The target is a bacterial polyketide cyclase: MFTFERSIFINRPPQEVFDYMSDPGNDTDWRDSAVSSEWTSEGPPGVGSTLRSVDKLLGRKMESTSEITAWDPPHRYGQKAISGPVPFELTVKFEAKEKGTQLTMSGNAEPGGFFKIAEGLVRKQLERQFDADLNGLKLALEAG

The starting design is a 76-residue minibinder with three helices: MSEKEKKLEYLKEQLEEGEEWKASFEDNLEKRKNGIDDEAAKKLDDDDFKIIKEVLKLAKKYIKKLKKEIKEVEAQ

Co-folded model of the target and the binder:
């Protein structure tokens, strides 16, 4: 198991950042690794809502499913893996700061099977991808 | 499905995944050796390739262990 935490300032109000980031329909617009991402549950998003994502890691597609564990717009949401090669839990917090948002993404991941023996490489690549994703999110939201 | 069949299915899935990752790492190392950089390889620095070499050694041992375990379960 390894833990992670990343922060970035986005010059947009928390509600705008929350709505954009928490909608899997936007993922392919700001996350370079995202192949697809969509809600698999019915109704409005909330605790217990489920989603399916396909991402690339080191040139390979990986499918995962996850469940929303916290839904407190525009302040925070959380999700945990239900299935996939790298079980994870994460929380994204959106704090108003000046006229924008201080976004903090934190959590943990526990690679299993083959990914456990490659945990160091997986961790390094995921952390690098998290940094790239947050910068992509900032660019997407601030460019308008 | 029996306990044996469930265990074999799990082990074979792990083996297939392990083989695919091994092949991907071998491809990345071959491309670097030949000076070929694609978009995936461009995201990897020198330390990443050092780690890939080490992980590849562990992957080969892991795959060998899985193949042995599959044979043992099949013989039950």
């Amino acid at each position: 198991m390894f833990t992670f935490e990343r922060s970035i300032f986005i010059n947009r109000p928390p509600q705008e950042v929350f709505d954009y980031m928490s909608d899997p329909g936007n993922d392919t617009d700001w996350r370079d690794s995202a192949v697809s991402s969509e809600w698999t549950s019915e109704g409005p998003p909330g605790v217990g809502s489920t989603l399916r994502s396909v991402d690339k890691l080191l040139g390979r597609k990986m499918e995962s499913t996850s469940e929303i564990t916290a839904w407190d717009p525009p302040h925070r949401y959380g999700q945990k893996a239900i299935s996939g090669p790298v079980p994870f839990e994460l929380t994204v917090k959106f704090e108003a700061k000046e006229k924008g948002t201080q976004l903090t993404m934190s959590g943990n991941a526990e690679p299993g099977g083959f990914f456990k023996i490659a945990e160091g490489l997986v961790r390094k690549q995921l952390e690098r991808q998290f940094d790239a994703d947050l910068n992509g999110l900032k660019l997407a939201l601030e460019a308008g | 499905m029996s306990e044996k069949e469930k265990k074999l299915e799990y082990l074979k899935e792990q083996l297939e995944e392990g083989e695919e990752w091994k092949a991907s790492f071998e491809d990345n190392l071959e491309k670097r050796k030949n000076g070929i950089d694609d978009e995936a390889a461009k995201k990897l620095d020198d330390d990443d390739f050092k780690i890939i070499k080490e992980v590849l050694k562990l992957a080969k041992k892991y795959i060998k262990k899985l193949k042995k375990e599959i044979k043992e379960v099949e013989a039950q």

On one side of the target's site, the loop residues L58 and G59 sit between K56, R60 and M62 on the adjoining strands. On the other, G113 leads into a helical stretch that is greasy at first (F114, F115, I117, A118, L121, V122) and then polar (K124, Q125, R128). The binder meets this surface mainly with helices 1 and 3. Every structure and binding effect here is computed rather than measured.

Problem: Would a design with E17V, G18R, S24W and Y62W bind more weakly than the start, or more strongly?

Solution: More weakly, the prediction says. Originally, binder S24 hydrogen-bonds to the backbone of target L58, and binder Y62 rests on target G113, F114 and I117. The variant cannot be placed reliably, so its contacts cannot tell us which swap hurts. We keep the start.

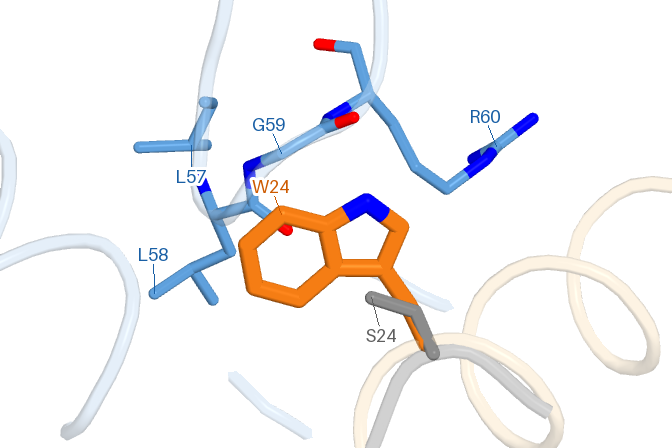
S24W on the earlier pose beside target L57, L58, G59 and R60, with the old side chain gray, the new one orange and the target blue. Each close-up shows one of several predicted models, with close polar atoms joined by dashes; the discussion ignores those that don't recur across predictions.

Problem: What effect do D47V and D48Q, in helix 3, have on affinity?

Solution: Predicted affinity increases, making this the best design so far. Binder D47 only grazed target K124, whereas V47 lies against target R128. Binder Q48 gives up the aspartate's salt bridges to those residues and leans on target Q125. Arginine and glutamine have carbon stems beneath their polar tips, so packing may repay the lost charge pairing. Both swaps carry forward.

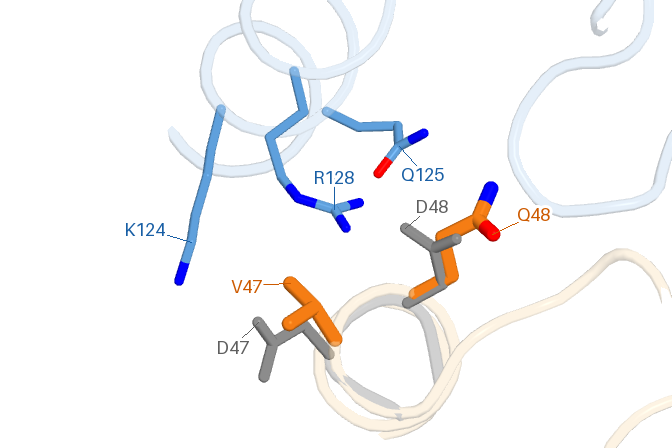
D47V and D48Q near target K124, Q125 and R128, with the old binder laid onto the new pose.

Problem: Do E20Q, L44K, D45S and E54F damage binding?

Solution: They do; predicted binding suffers badly, and no dependable pose emerges. Binder E20 and D45 had formed salt bridges with target R60 and R128, while binder L44 covered target L58 and G59. Removing acids and adding a lysine plausibly suits this positively charged site poorly.

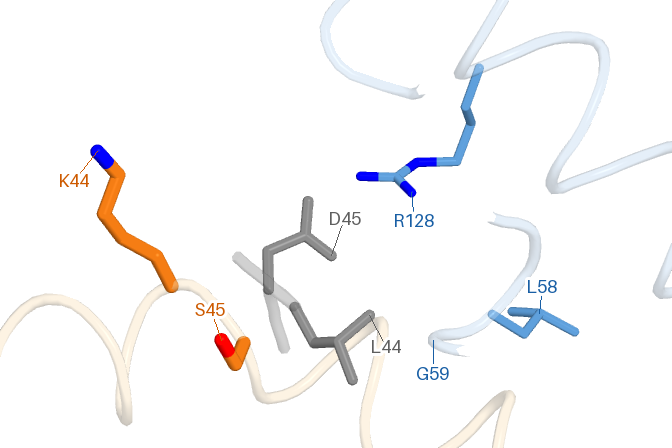
L44K and D45S on the earlier pose, near target L58, G59 and R128.

Problem: Would A59R with Y62E bind more weakly than the best design so far, or more strongly?

Solution: Far more weakly, by prediction. Binder A59 and Y62, in helix 3, both sat against target F114, with the tyrosine also reaching I117. The new pose is uncertain, but charged side chains are probably poor partners for that oily patch.

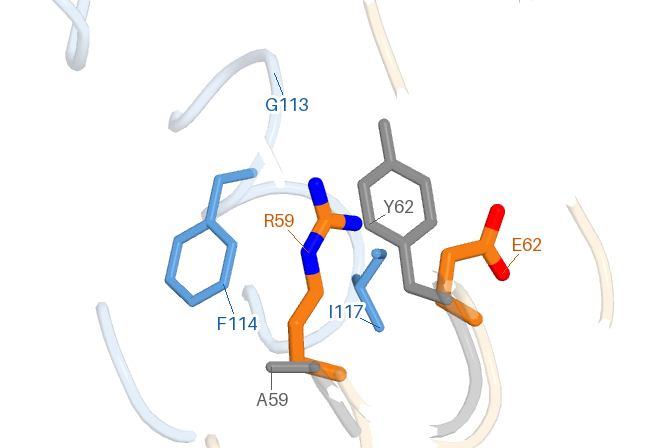
A59R and Y62E beside target G113, F114 and I117.

Problem: How do the helix 3 swaps I51S and L58W affect affinity?

Solution: Computed affinity drops sharply. Binder I51 had touched target L58, K124 and Q125, and the binder's own L58 met target I117 and A118. Serine may leave a hollow and tryptophan may crowd its neighbours, though there is no trustworthy pose to check.

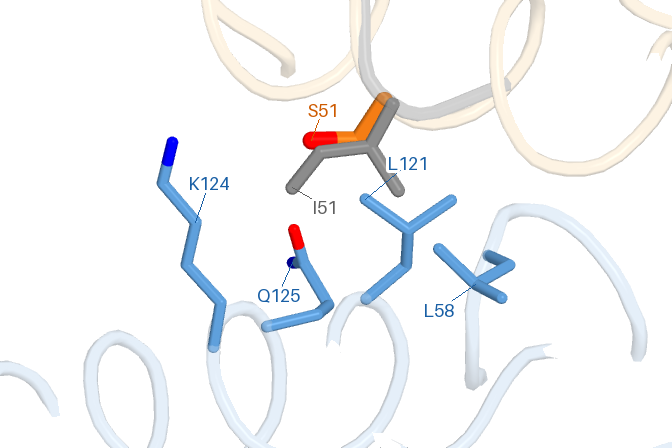
I51S among target L58, L121, K124 and Q125.

Problem: Is binding harmed by Q14N, A41N, K42D and V55M?

Solution: It isn't; predicted binding improves greatly, and all four swaps join the best design so far. In helix 3, binder M55 keeps valine's contacts with target F114, A118 and L121 and extends to target L58 and F115. Binder N14 only skims the target, and positions 41 and 42 make no lasting contact. A long, flexible methionine filling the hydrophobic space is the likeliest explanation, although it is not tested alone.

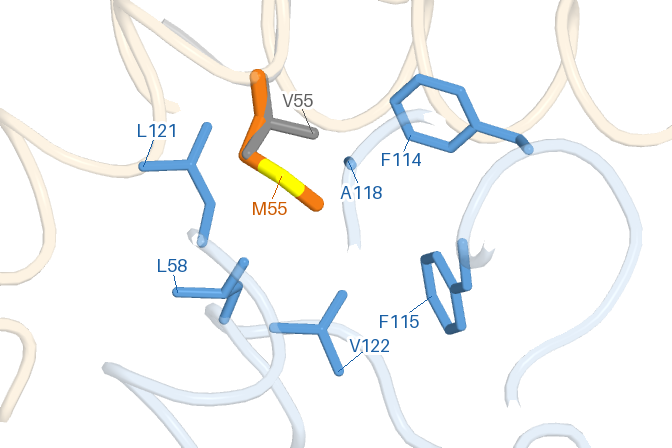
V55M among target L58, F114, F115, A118, L121 and V122.

Problem: Would W21Q and F25P, in helix 1, make binding weaker or stronger?

Solution: Much weaker, in the model. Binder W21 spanned target R60, M62, F114 and F115, but glutamine reaches only the phenylalanines. Binder P25 loses its predecessor's hold on target L58 and F114, and proline may also distort the helix.

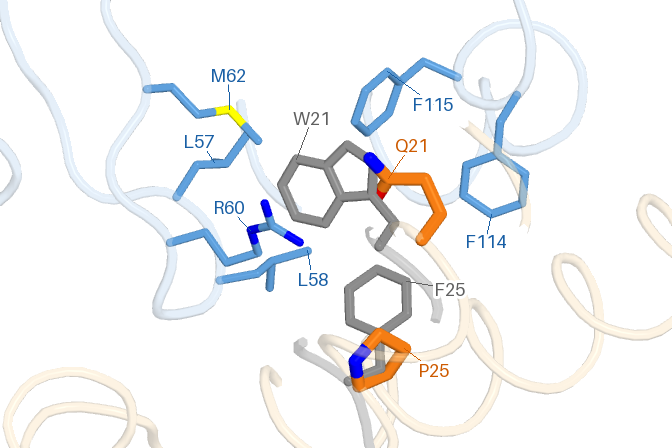
W21Q and F25P with target L57, L58, R60, M62, F114 and F115.

Problem: What do W21H and D45Q do to affinity?

Solution: Predicted affinity falls steeply. Binder H21 hydrogen-bonds to target R60 and still meets F114 and F115, but its smaller ring misses M62. In the binder's loop, Q45 gives up the salt bridge to target R128. Either loss could matter.

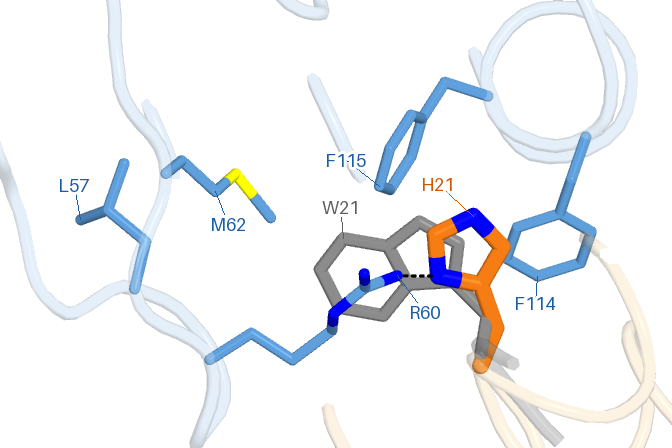
W21H facing target L57, R60, M62, F114 and F115.

Problem: Do W21Y, V47D, E54L and A59M hurt binding?

Solution: They do; modelled binding suffers heavily. Of the tryptophan's partners, binder Y21 retains only target F115, and binder D47 lets go of target R128. Binder L54 and M59 keep the same partners as before, which points suspicion at the first two swaps.

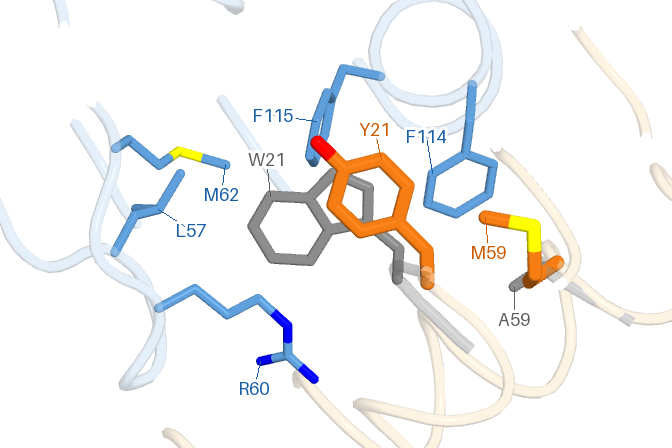
W21Y and A59M near target L57, R60, M62, F114 and F115.

Problem: Would a design with W21D, L44Q, V47Y and I52V be a weaker binder, or a stronger one?

Solution: A far weaker one is expected. Binder D21 pairs with target R60, but binder E20 loses that same pairing, and target M62 is no longer reached from position 21. Binder Y47 stays on target R128, while binder Q44 and V52 withdraw from target L58. The new salt bridge seems poor compensation for so much lost packing.

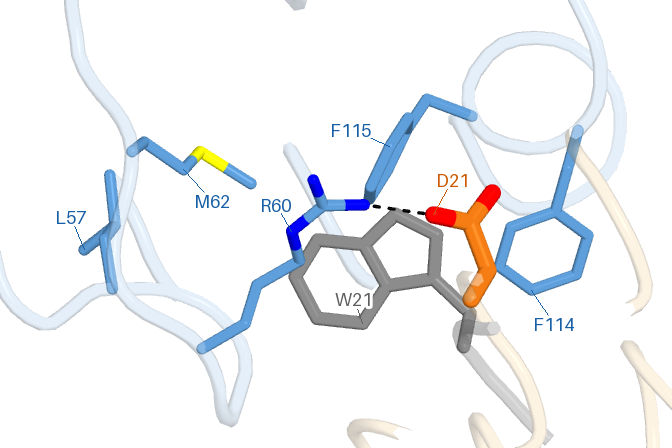
W21D facing target L57, R60, M62, F114 and F115.

Problem: How does affinity respond to E17R and I52L?

Solution: Predicted affinity decreases. Binder I52 sat firmly against target L58, whereas leucine, the same size but branched differently, merely brushes it. Binder R17 finds no stable partner. Poorer fit or added positive charge could be responsible.

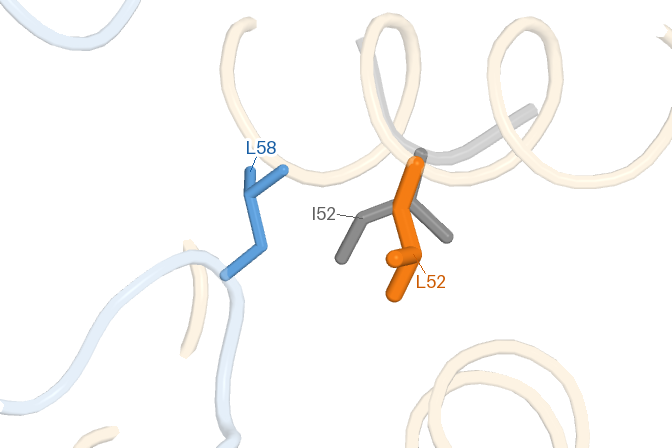
I52L beside target L58.

Problem: Does the pair S24D and V47S damage binding?

Solution: It does; computed binding suffers severely. Yet binder D24 gains a salt bridge to target R60, and binder S47 hydrogen-bonds to target R128. Exposed polar bonds compete with water, so they may not make up for the valine's packing, or for binder Q48 slipping off target Q125.

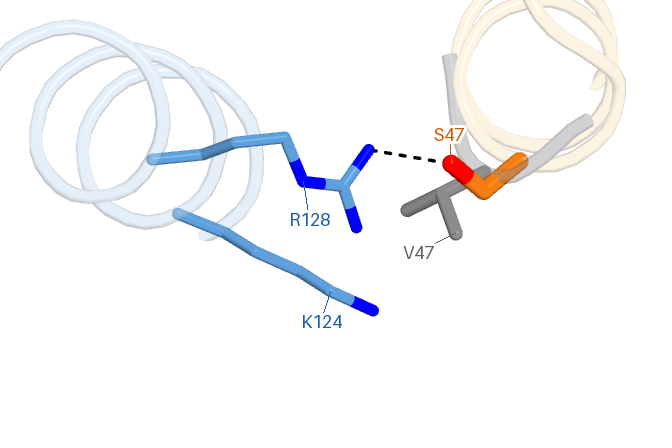
V47S beside target K124 and R128.

Problem: Would F25M with D45H bind more weakly, or more strongly?

Solution: Much more weakly, by prediction. Binder M25 still touches target L58 and F114, although binder W21 now loses F114. Binder H45 cannot sustain the aspartate's link to target R128, which suggests that a negative charge is useful in this loop.

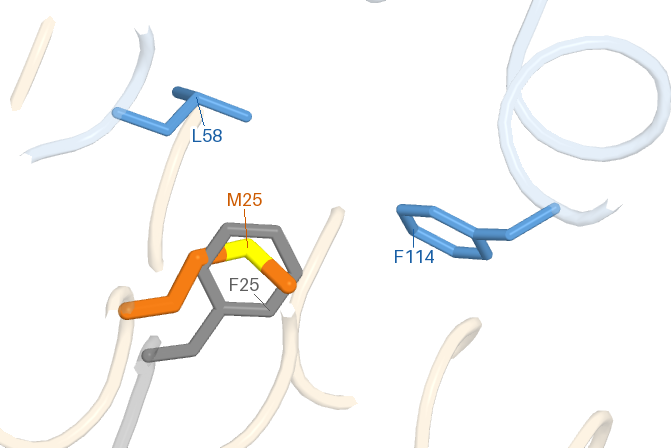
F25M against target L58 and F114.

Problem: What is the effect of S24A and D45I on affinity?

Solution: Modelled affinity decreases greatly. Binder A24 settles against target R60, but binder I45 has no lasting contact, and neighbouring L44 comes off target L58. The missing salt bridge from position 45 to target R128 is again a plausible cause.

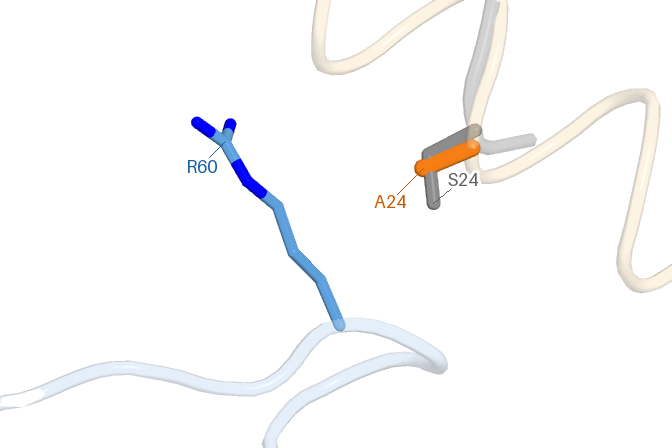
S24A beside target R60.

Problem: Do F25D and E30Y, both in helix 1, impair binding?

Solution: They don't; predicted binding is stable, though neither swap is kept. Binder D25 leaves target L58 and F114, and position 30 stays clear of the interface. Meanwhile, binder E17 gains a hydrogen bond to the backbone of target F114. Either the ring at position 25 matters little or its loss is offset.

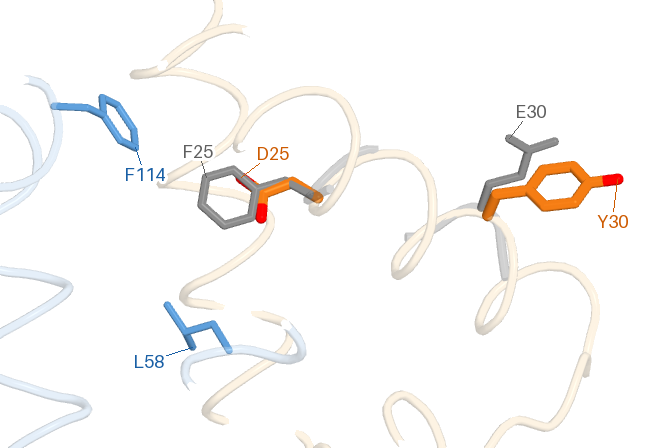
F25D and E30Y, with target L58 and F114.

Problem: Would E20R, S24L, I51V and E54L weaken binding, or strengthen it?

Solution: Weaken it, the model suggests. Reversing the charge at binder position 20 breaks its salt bridge with target R60, although binder L24, D27 and N28 engage that arginine instead. The shorter binder V51 no longer reaches target K124 and Q125, while binder L54 stays on target L121. Thinner packing along helix 3 may outweigh the gains.

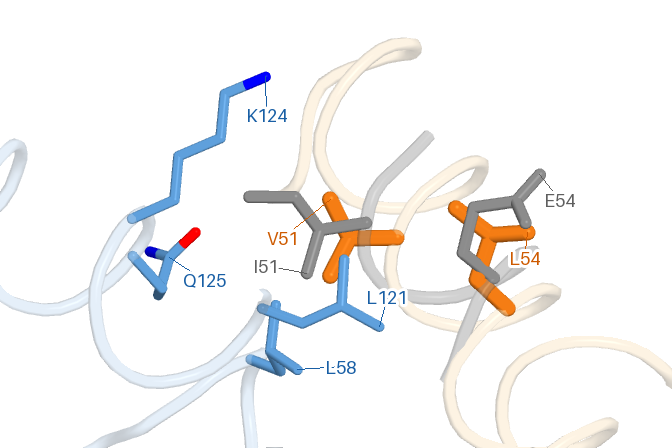
I51V and E54L near target L58, L121, K124 and Q125.

Problem: How do E39P, A40V, K60I and Y62N change affinity?

Solution: There is no discernible effect on predicted affinity, and the best design so far stands. Binder P39 drops the links to target K56 and K61, binder N62 keeps only target I117, and binder position 60 remains out of contact. New packing of binder V40 on target G59 may help balance the losses.

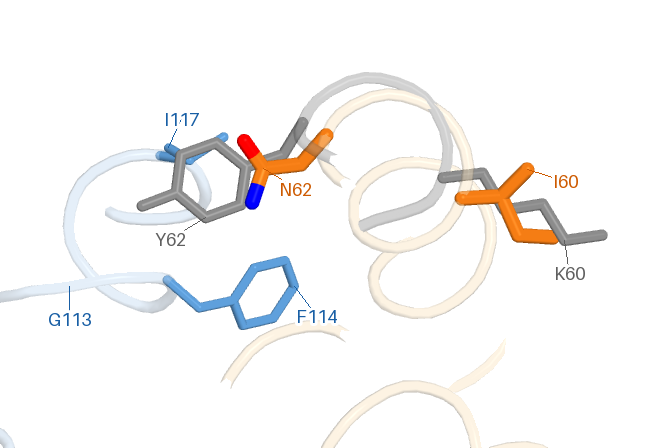
Y62N and K60I, with target G113, F114 and I117.

Problem: Is binding damaged by K7R, F25E, D27E and A40V?

Solution: It is; predicted binding suffers greatly, with no convincing placement on the target. Of these binder residues, only F25 had firm contacts, with target L58 and F114. Earlier designs tolerate both an acid at position 25 and A40V, so the contacts do not explain this result.

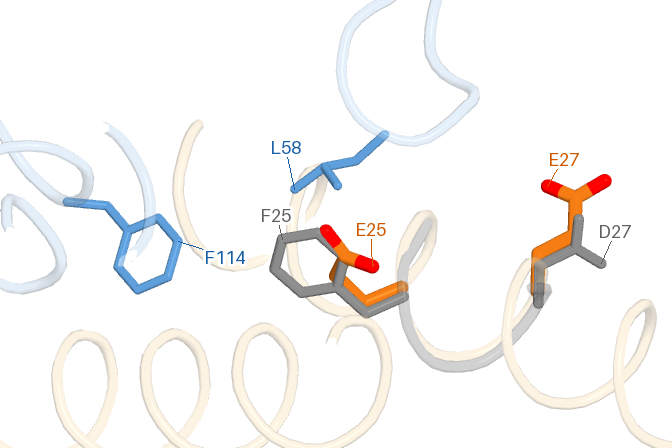
F25E and D27E on the earlier pose, with target L58 and F114.

Problem: Would S24Y with D37P bind more weakly than the best design so far, or more strongly?

Solution: More strongly, by prediction, and both swaps are kept. Binder S24 hardly reached target R60, whereas Y24 lies against it and hydrogen-bonds to the backbone of target L58, G59 and R60. Tyrosine's ring and hydroxyl appear well matched to this turn. Binder P37 makes no lasting contact but could help by stiffening its loop.

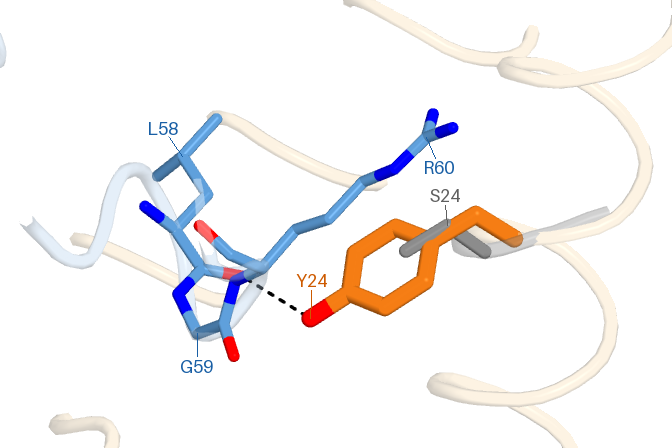
S24Y against target L58, G59 and R60.

That design is the best overall, and it is predicted to bind far better than the start: MSEKEKKLEYLKENLEEGEEWKAYFEDNLEKRKNGIPDEANDKLDDVQFKIIKEMLKLAKKYIKKLKKEIKEVEAQ

It carries Q14N, S24Y, D37P, A41N, K42D, D47V, D48Q and V55M, and its interface is modelled with confidence.

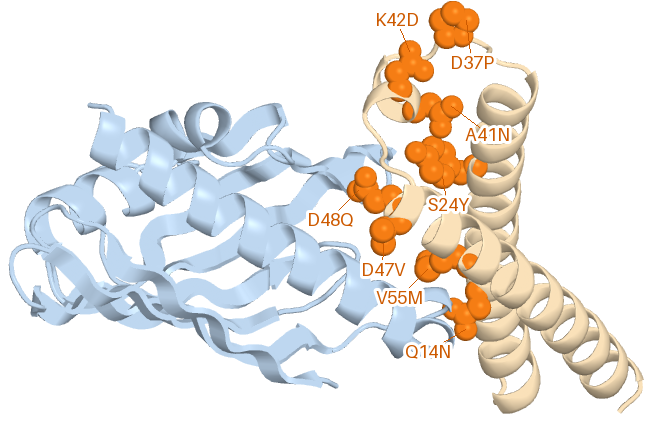
The final complex, with the target pale blue, the binder pale orange and the side chains that differ from the start as orange spheres.

So what does this target want? The swaps come in groups, so each position's role is an inference, but the predictions favor a well-filled hydrophobic centre. Binder W21 supplies a broad ring across target R60, M62, F114 and F115, and binder M55 supplies a long, flexible chain between target L58 and the greasy helix. Binder L44, I51 and I52 add aliphatic packing around target L58.

At the rim, the predictions favor acids at binder positions 20 and 45, facing target R60 and R128. They also favor side chains that pack: tyrosine at 24, which bonds to the target's backbone as well, valine at 47 and glutamine at 48.

They disfavor designs that shrink binder W21 or I51, remove the acid at 45, make position 44 polar, or put charges at 59 and 62 beside target F114. Binder F25 and Y62 can be replaced in some combinations, and an extra salt bridge is no guarantee of better predicted binding when packing is lost along the way.